# Editing a nanobody against the KH-like domain of Der

The target was the KH-like domain of the GTPase Der from Chloroherpeton thalassium.

Target sequence: MKIDTSRLNNLMLNDIKRTPPSSKSGKEIKIKYLTQLATEPPLFGLFAGNPQLIEEHYKRFLERKLREHFGFEGTPIELKFRRK

Starting nanobody, numbered sequentially rather than by an antibody scheme: QVQLVESGGGLVQVGGSLRLSCVVSGSTISNAWMGWYRQAPGKRREMVADIDSDGYGYYAGSVKGRFTISRDNAKKTSYLQMNNVKPEDTGVYYCRLHRGRSYWGQGTQVTVSS

Modelled complex:
């Protein structure tokens, strides 16, 4: 399934604003945007400053929000972080 | 001034149960993560559980199915229910409040004995 990029960002960036990522060091993690890179399996790219600081459980939170908005029940989702 | 105070630590027998509490003062918790971390002597502080503002819990693999994190926003309190404890659960347990910035408690000791 291919998700409209505007819809993907409108929903996901709102979730991120409400529940921002934290780093253990206190350094800011600014998530800038998401894009869908593939459909089978669904692959999403997330572009951020300092993406190496994103904790594993925040990745699980993002995957949960993707499923809540767009489905993918029973389908593996892959999420890759990229520095931008 | 934000302060986090853990309580409920102590000595517990293998297979037993213990409940930790973390009370926050100086801030609401309703739009933040509440977490529990632990540190054994000579080891790094590791995540045990974290709960998001929607109330979903996220767990380290070593405690999944045995520990449950919860929150009561009205009481500004996070809980860690520890069931079927194992010797490797021994350590100092730290409460974390985080929303971008992190605040930490001073920790409570949990010691699992046979």
């Amino acid at each position: 399934m291919k998700i409209d990029t505007s819809r993907l960002n409108n929903l996901m960036l709102n979730d991120i604003k409400r529940t921002p990522p934290s780093s253990k060091s206190g350094k800011e993690i600014k998530i800038k945007y998401l894009t869908q890179l593939a459909t089978e399996p669904p692959l999403f790219g997330l572009f951020a400053g300092n993406p190496q600081l994103i904790e594993e459980h925040y990745k699980r939170f993002l995957e949960r929000k993707l499923r809540e908005h767009f489905g993918f029940e029973g389908t593996p989702i892959e999420l890759k972080f990229r520095r931008k | 001034q934000v302060q986090l105070v853990e309580s409920g630590g102590g000595l517990v027998q293998v297979g037993g149960s213990l409940r930790l509490s973390c009370v926050v003062s100086g801030s609401t918790i309703s739009n933040a993560w509440m977490g529990w971390y632990r540190q054994a002597p000579g080891k790094r502080r590791e995540m045990v559980a974290d709960i998001d503002s929607d109330g979903y819990g996220y767990y380290a693999g070593s405690v999944k199915g045995r520990f449950t994190i919860s929150r009561d926003n009205a009481k500004k309190t996070s809980y860690l229910q520890m069931n079927n404890v194992k010797p490797e659960d021994t350590g100092v347990y730290y409460c974390r409040l985080h929303r971008g910035r992190s605040y930490w408690g001073q920790g409570t000791q949990v010691t699992v004995s046979s």

All structures and binding outcomes here are predictions, with no experimental measurements behind them.

## Side chains of the three binding loops

Step 1 changed the binder's tryptophan 33 to phenylalanine. The tryptophan, in CDR1, lay against the target's Thr19, His57, Tyr58 and Phe61. The edit was computed to be strongly favorable, and the variant became the parent sequence for subsequent edits. Phe33 reached the same residues, while the binder's Ser53 settled against target Thr19 and its Gly100 gained a backbone hydrogen bond to target Ser23, though some contacts elsewhere were lost. The smaller, wholly nonpolar ring probably fitted this largely aromatic patch better.

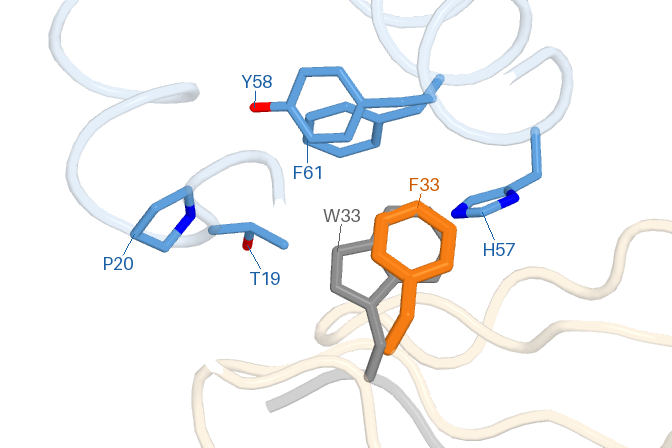
Binder tryptophan 33 (old side chain, gray) to phenylalanine (new, orange), with target Thr19, Pro20, His57, Tyr58 and Phe61 in blue. Here and below, any dashes link polar atoms that lie close in one sampled model; the description keeps to bonds found in a majority of the models.

In step 2, the binder's arginine 101 was changed to leucine. This CDR3 arginine only brushed the target's Ser22, Ser23, Ser25 and Gly26. The substitution was computed to be unfavorable and was dropped. Leu101 grazed target Ser22 and Gly26, and the Gly100 bond to target Ser23 disappeared. A hydrophobic side chain may have suited this polar loop poorly, but such faint contacts explain little.

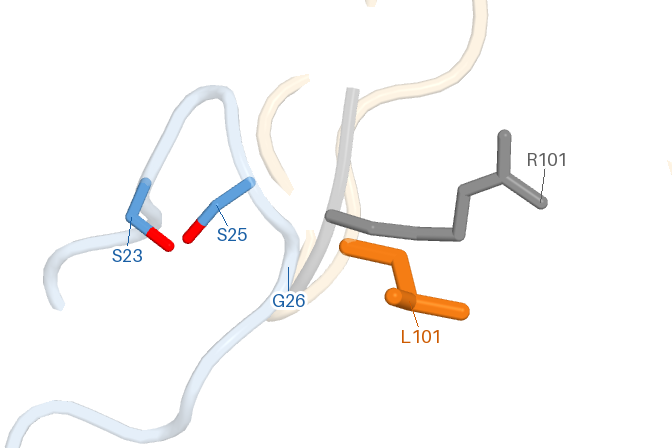
Binder arginine 101 to leucine, beside target Ser23, Ser25 and Gly26.

Step 3 took the binder's tyrosine 56 to alanine, removing a CDR2 ring that rested on target Arg64. The computed effect was neutral, so the parent sequence stayed. Ala56 still touched that arginine. The binder's Asp50 gained a salt bridge to target Arg60, while its Tyr58 let go of target Phe61 and Arg64. The ring at position 56 appeared dispensable.

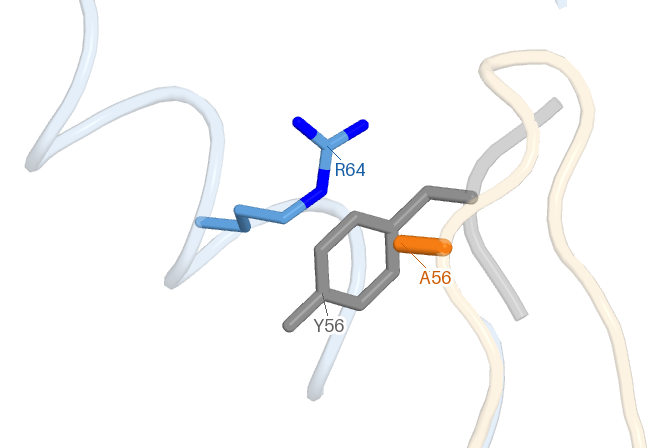
Binder tyrosine 56 to alanine, with target Arg64.

Step 4 changed the binder's phenylalanine 33 to leucine, within the patch formed by target Thr19, His57, Tyr58 and Phe61. This was computed to be strongly unfavorable, and phenylalanine was retained. Leu33 reached the target's His57 and Tyr58 but neither Thr19 nor Phe61. Hydrophobicity alone seemed insufficient, since a short, branched side chain could not cover the same surface as a flat ring.

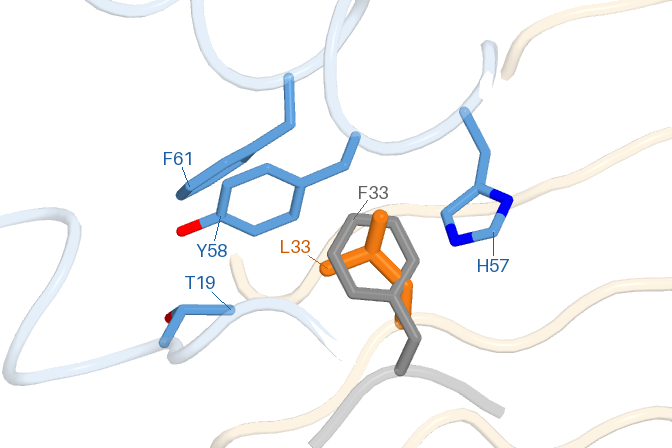
Binder phenylalanine 33 to leucine, among target Thr19, His57, Tyr58 and Phe61.

## CDR2 against the target helix

In step 5, the binder's tyrosine 58 was changed to serine. This CDR2 tyrosine lay on target Arg60 and Phe61 and hydrogen-bonded to target Arg64. The change was computed to be highly unfavorable and was discarded. Ser58 made only a hydrogen bond to target Arg60, and the binder's Asp54 lost its salt bridge to target Arg64. A small hydroxyl group apparently could not replace the ring's broad contact with the helix.

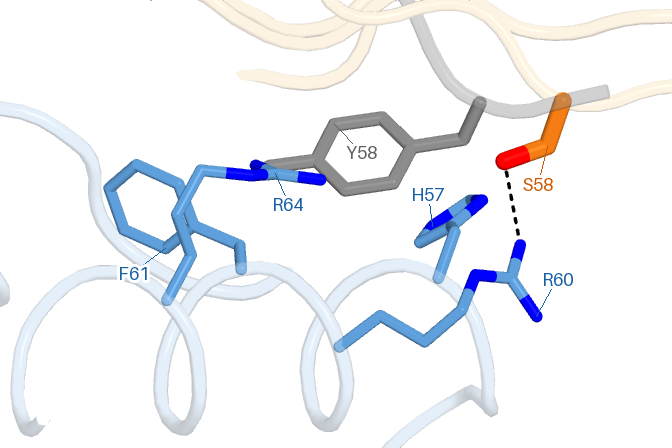
Binder tyrosine 58 to serine, facing target His57, Arg60, Phe61 and Arg64.

Step 6 changed the binder's tyrosine 58 to aspartate, putting an acid where the ring had met target Arg60, Phe61 and Arg64. It too was computed to be strongly unfavorable and was rejected. Asp58 formed a salt bridge with target Arg60, but the ring's packing was gone, and the binder's Ser53 lost its hold on target Thr19. Together, the serine and aspartate variants suggested that bulk mattered more here than an added polar bond.

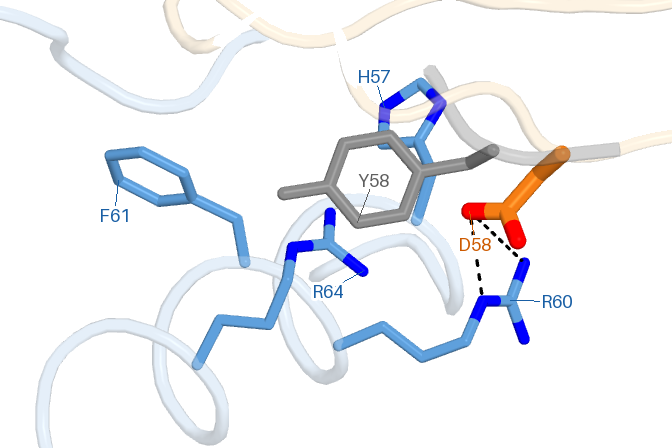
Binder tyrosine 58 to aspartate, with target His57, Arg60, Phe61 and Arg64.

The edit in step 7 was binder tyrosine 56 to glutamate, at the position resting on target Arg64. Computed to be unfavorable, it left the parent sequence in place. Glu56 lay against the arginine without forming a salt bridge, and the binder's Gly100 lost its bonds to target Ser22 and Ser23. Because alanine had been tolerated, the cost probably came from adding a charge to an already acidic loop rather than from losing the ring.

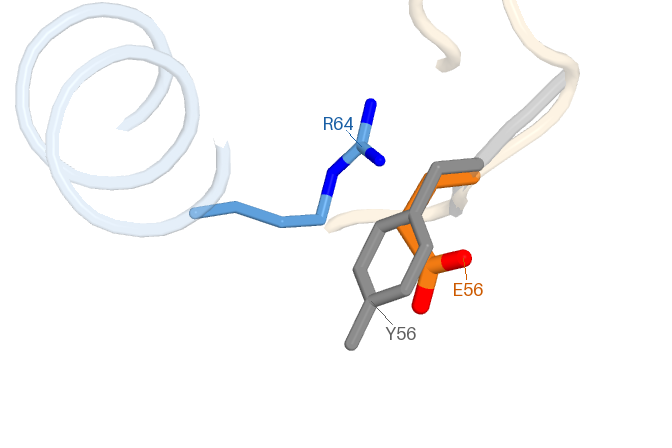
Binder tyrosine 56 to glutamate, next to target Arg64.

## Charged and aromatic contacts across the interface

Step 8 changed the binder's arginine 96 to tyrosine. The arginine, at the base of CDR3, formed a salt bridge with target Glu55. The edit was computed to be unfavorable and was not kept. Tyr96 found no lasting contact with the target. Although the binder's Asp50 picked up a salt bridge to target Arg60, this apparently did not compensate for removing the positive partner of Glu55.

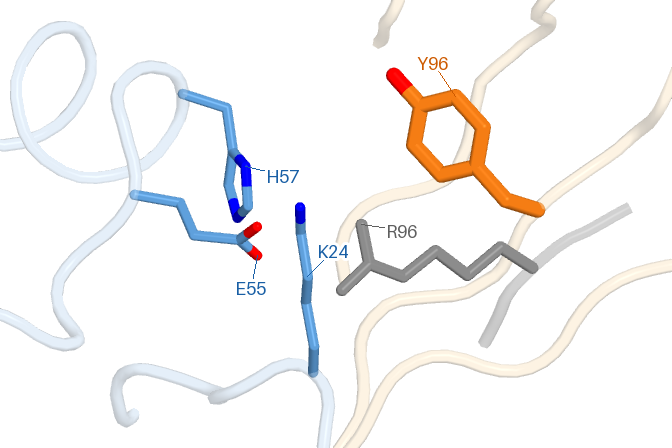
Binder arginine 96 to tyrosine, near target Lys24, Glu55 and His57.

Step 9 changed the binder's phenylalanine 33 to histidine, exchanging the ring that touched target Thr19, His57, Tyr58 and Phe61. The result was computed to be strongly unfavorable, so Phe33 remained. His33 no longer reached target His57, though it kept the other partners, and the binder's Ser53 stopped packing against target Thr19. The imidazole was probably too small and too polar, making aromaticity alone no better a guide than hydrophobicity.

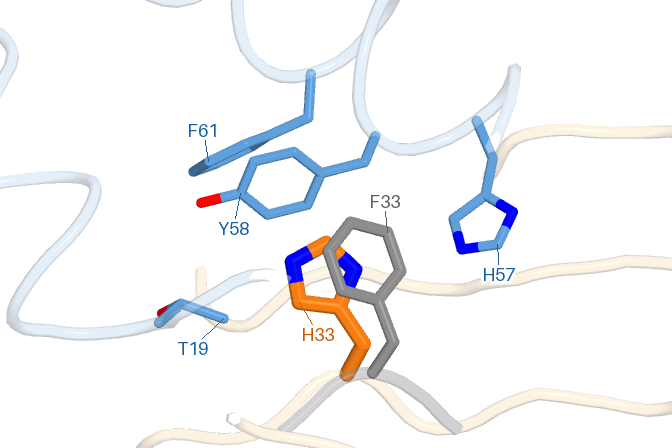
Binder phenylalanine 33 to histidine, among target Thr19, His57, Tyr58 and Phe61.

In step 10, the binder's aspartate 52 was changed to asparagine. This CDR2 aspartate sat against target Phe61 and formed a salt bridge with target Arg64. The edit was computed to be very unfavorable and was abandoned. No reliable binding arrangement emerged, so new contacts could not be assigned. Since asparagine has nearly the shape of aspartate, the missing negative charge was the likely cause.

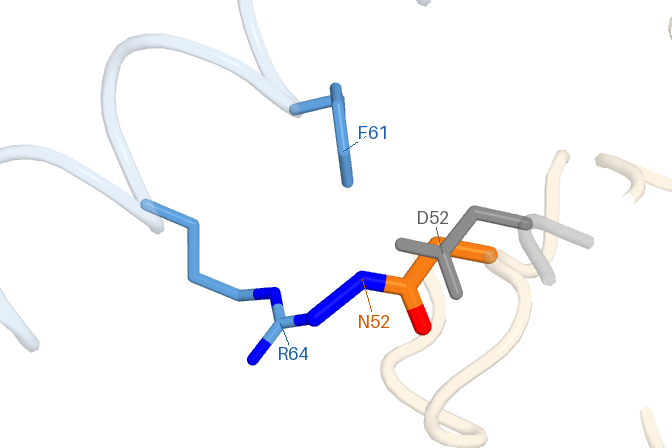
Binder aspartate 52 to asparagine, with target Phe61 and Arg64.

Step 11 took the binder's histidine 98 to glycine. In the parent sequence, this CDR3 residue hydrogen-bonded through its backbone to target Ser22. The computed outcome was essentially unchanged, and histidine stayed. Gly98 only skimmed that serine, while the binder's Tyr37 regained a hydrogen bond to target Glu55 and its Tyr58 touched target His57 again. The histidine side chain seemed to contribute little, or these gains offset its loss.

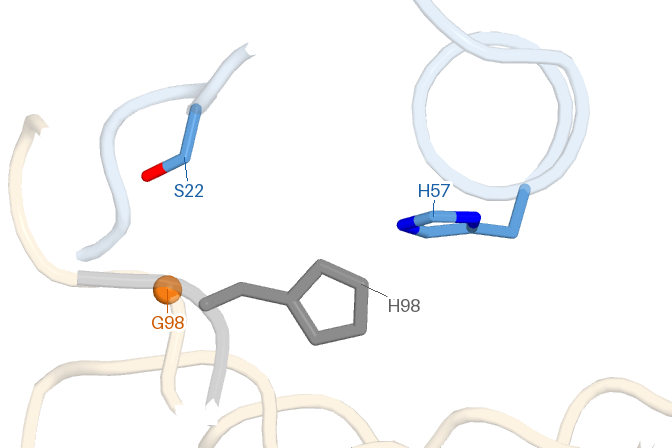
Binder histidine 98 to glycine, near target Ser22 and His57.

Step 12 changed the binder's phenylalanine 33 to aspartate, where the ring had contacted target Thr19, His57, Tyr58 and Phe61. This edit was computed to be strongly unfavorable and was set aside. The variant could not be placed on the target with confidence. Aspartate offered little nonpolar surface, and burying its charge among aromatic rings would probably have meant giving up water for no adequate partner.

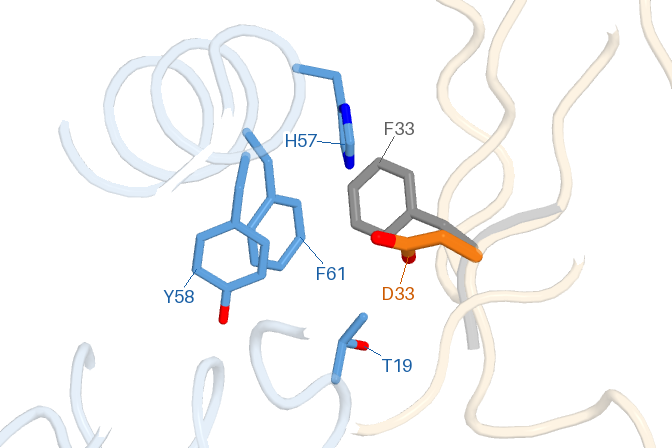
Binder phenylalanine 33 to aspartate, overlaid on the parent's pose, with target Thr19, His57, Tyr58 and Phe61.

In step 13, the binder's serine 102 was changed to arginine. The serine, in CDR3, made only glancing contact with target Ser23 and Lys24. The substitution was computed to be highly unfavorable, and the parent sequence stood. The prediction gave no dependable complex from which to read a cause. Crowding, or repulsion from target Lys24, was plausible for so long and positive a side chain.

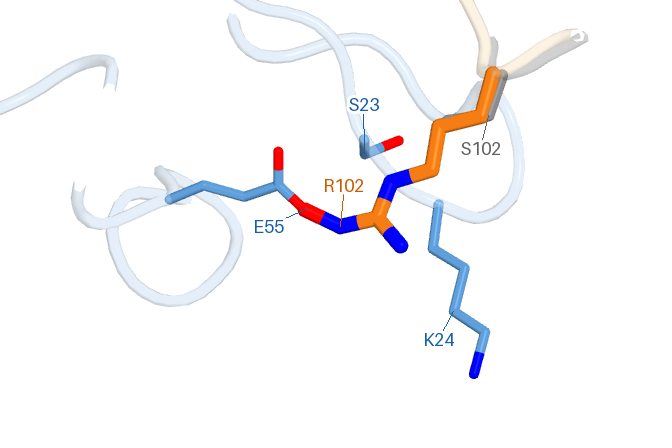
Binder serine 102 to arginine, with target Ser23, Lys24 and Glu55.

## CDR2 and the base of CDR3

Step 14 changed the binder's aspartate 52 to glutamate, lengthening the acid that touched target Phe61 and paired with target Arg64. The edit was computed to be unfavorable and was not carried forward. Glu52 kept both interactions, but the neighboring binder Ser53 no longer packed against target Thr19. The smaller penalty than with asparagine suggested that charge came first, while the extra methylene may have disturbed the loop's fit.

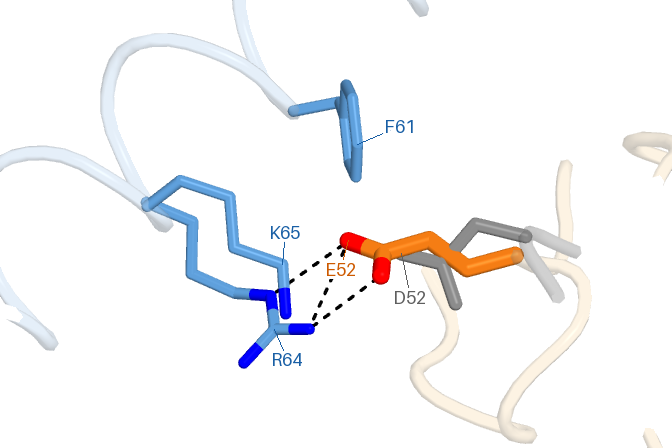
Binder aspartate 52 to glutamate, facing target Phe61, Arg64 and Lys65.

Step 15 changed the binder's serine 53 to proline. This CDR2 serine both touched and hydrogen-bonded to target Thr19. The change was computed to be strongly favorable, and the variant became the new parent sequence. Pro53 kept the packing without the hydrogen bond, and the binder's Asn31 now lay against target Arg18 and bonded through its backbone to target Thr19. Proline may have stiffened the turn and offered a better nonpolar surface. Any such gains apparently outweighed the loss of binder Tyr58's contacts with target Phe61 and Arg64, and of the Gly100 bond to target Ser23.

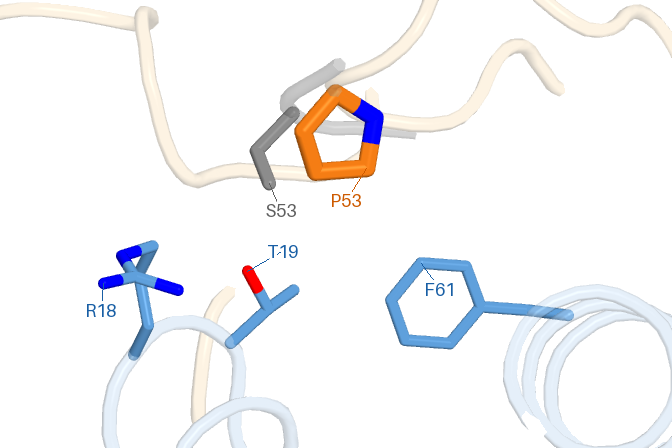
Binder serine 53 to proline, with target Arg18, Thr19 and Phe61.

In step 16, the binder's arginine 96 was changed to glutamine, neutralizing the salt-bridge partner of target Glu55. This was computed to be unfavorable, so arginine was retained. Gln96 held no persistent target contact, and the binder shifted. It gained backbone bonds to target Ser23 and Lys24, but its Asn31 left target Arg18 and Thr19. As with tyrosine, losing the charge pair was the likely cause.

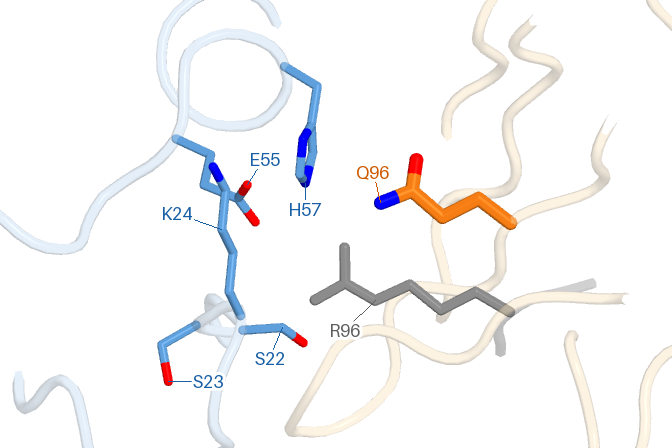
Binder arginine 96 to glutamine, near target Ser22, Ser23, Lys24, Glu55 and His57.

Step 17 changed the binder's aspartate 50 to lysine. The aspartate, in CDR2, lay against target His57 and hydrogen-bonded to it. The charge reversal was computed to be strongly unfavorable and was discarded. Lys50 still touched that histidine and formed a salt bridge with target Glu55, but the hydrogen bond was gone, and the binder's His98 also lost contact with target His57. The new bridge may have added little because the binder's Arg96 already paired with that glutamate.

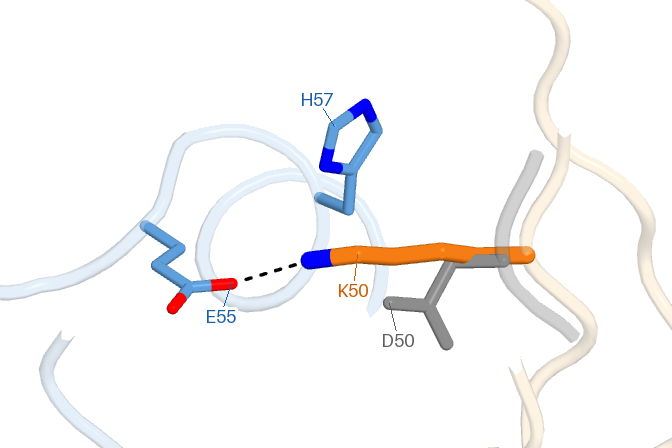
Binder aspartate 50 to lysine, with target Glu55 and His57.

## What the target wants from a binder

The best design combined tryptophan 33 to phenylalanine with serine 53 to proline. It was computed to be much more favorable than the starting nanobody, with a confidently predicted interface.

Final sequence: QVQLVESGGGLVQVGGSLRLSCVVSGSTISNAFMGWYRQAPGKRREMVADIDPDGYGYYAGSVKGRFTISRDNAKKTSYLQMNNVKPEDTGVYYCRLHRGRSYWGQGTQVTVSS

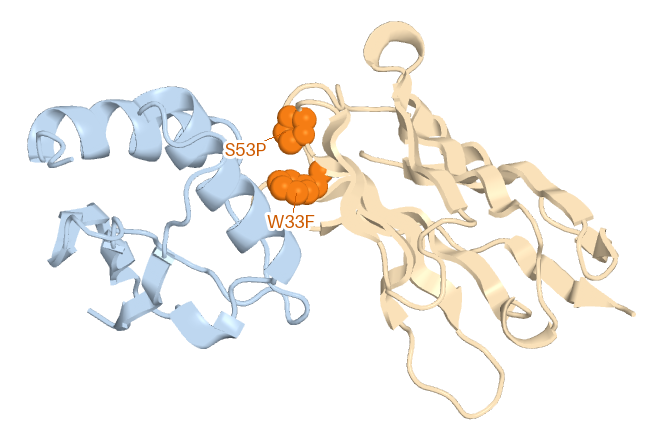
The final complex, with the target in pale blue, the binder in pale orange and the side chains that differ from the start as orange spheres.

The predictions favored a closely fitted nonpolar center. Phenylalanine at binder position 33 covered target Thr19, His57, Tyr58 and Phe61, and outperformed larger, aliphatic, polar and charged alternatives. Proline at binder position 53 added to the packing around target Thr19, while tyrosine at binder position 58 supplied a broad side chain against the helix at target His57 and Arg60.

Around this center, the predictions favored specific polar pairs: binder Asp52 with target Arg64, binder Arg96 with target Glu55, and binder Asp50 with target His57. The binder's Asp54 also bridged to target Arg64 and Lys65, and its CDR3 backbone bonded to the target loop at Pro20 and Ser22, although edits to Asp54 and Gly100 were not tested. Binder positions 56 and 98 tolerated alanine and glycine, respectively.

The predictions argued against shrinking the binder's Phe33 or Tyr58, neutralizing its Asp52 or Arg96, lengthening its Asp52, and reversing the charge of its Asp50. They also disfavored glutamate at binder position 56, leucine at 101 and arginine at 102. A new salt bridge was a poor trade, in the predictions, when it cost a well-placed ring or an existing hydrogen bond.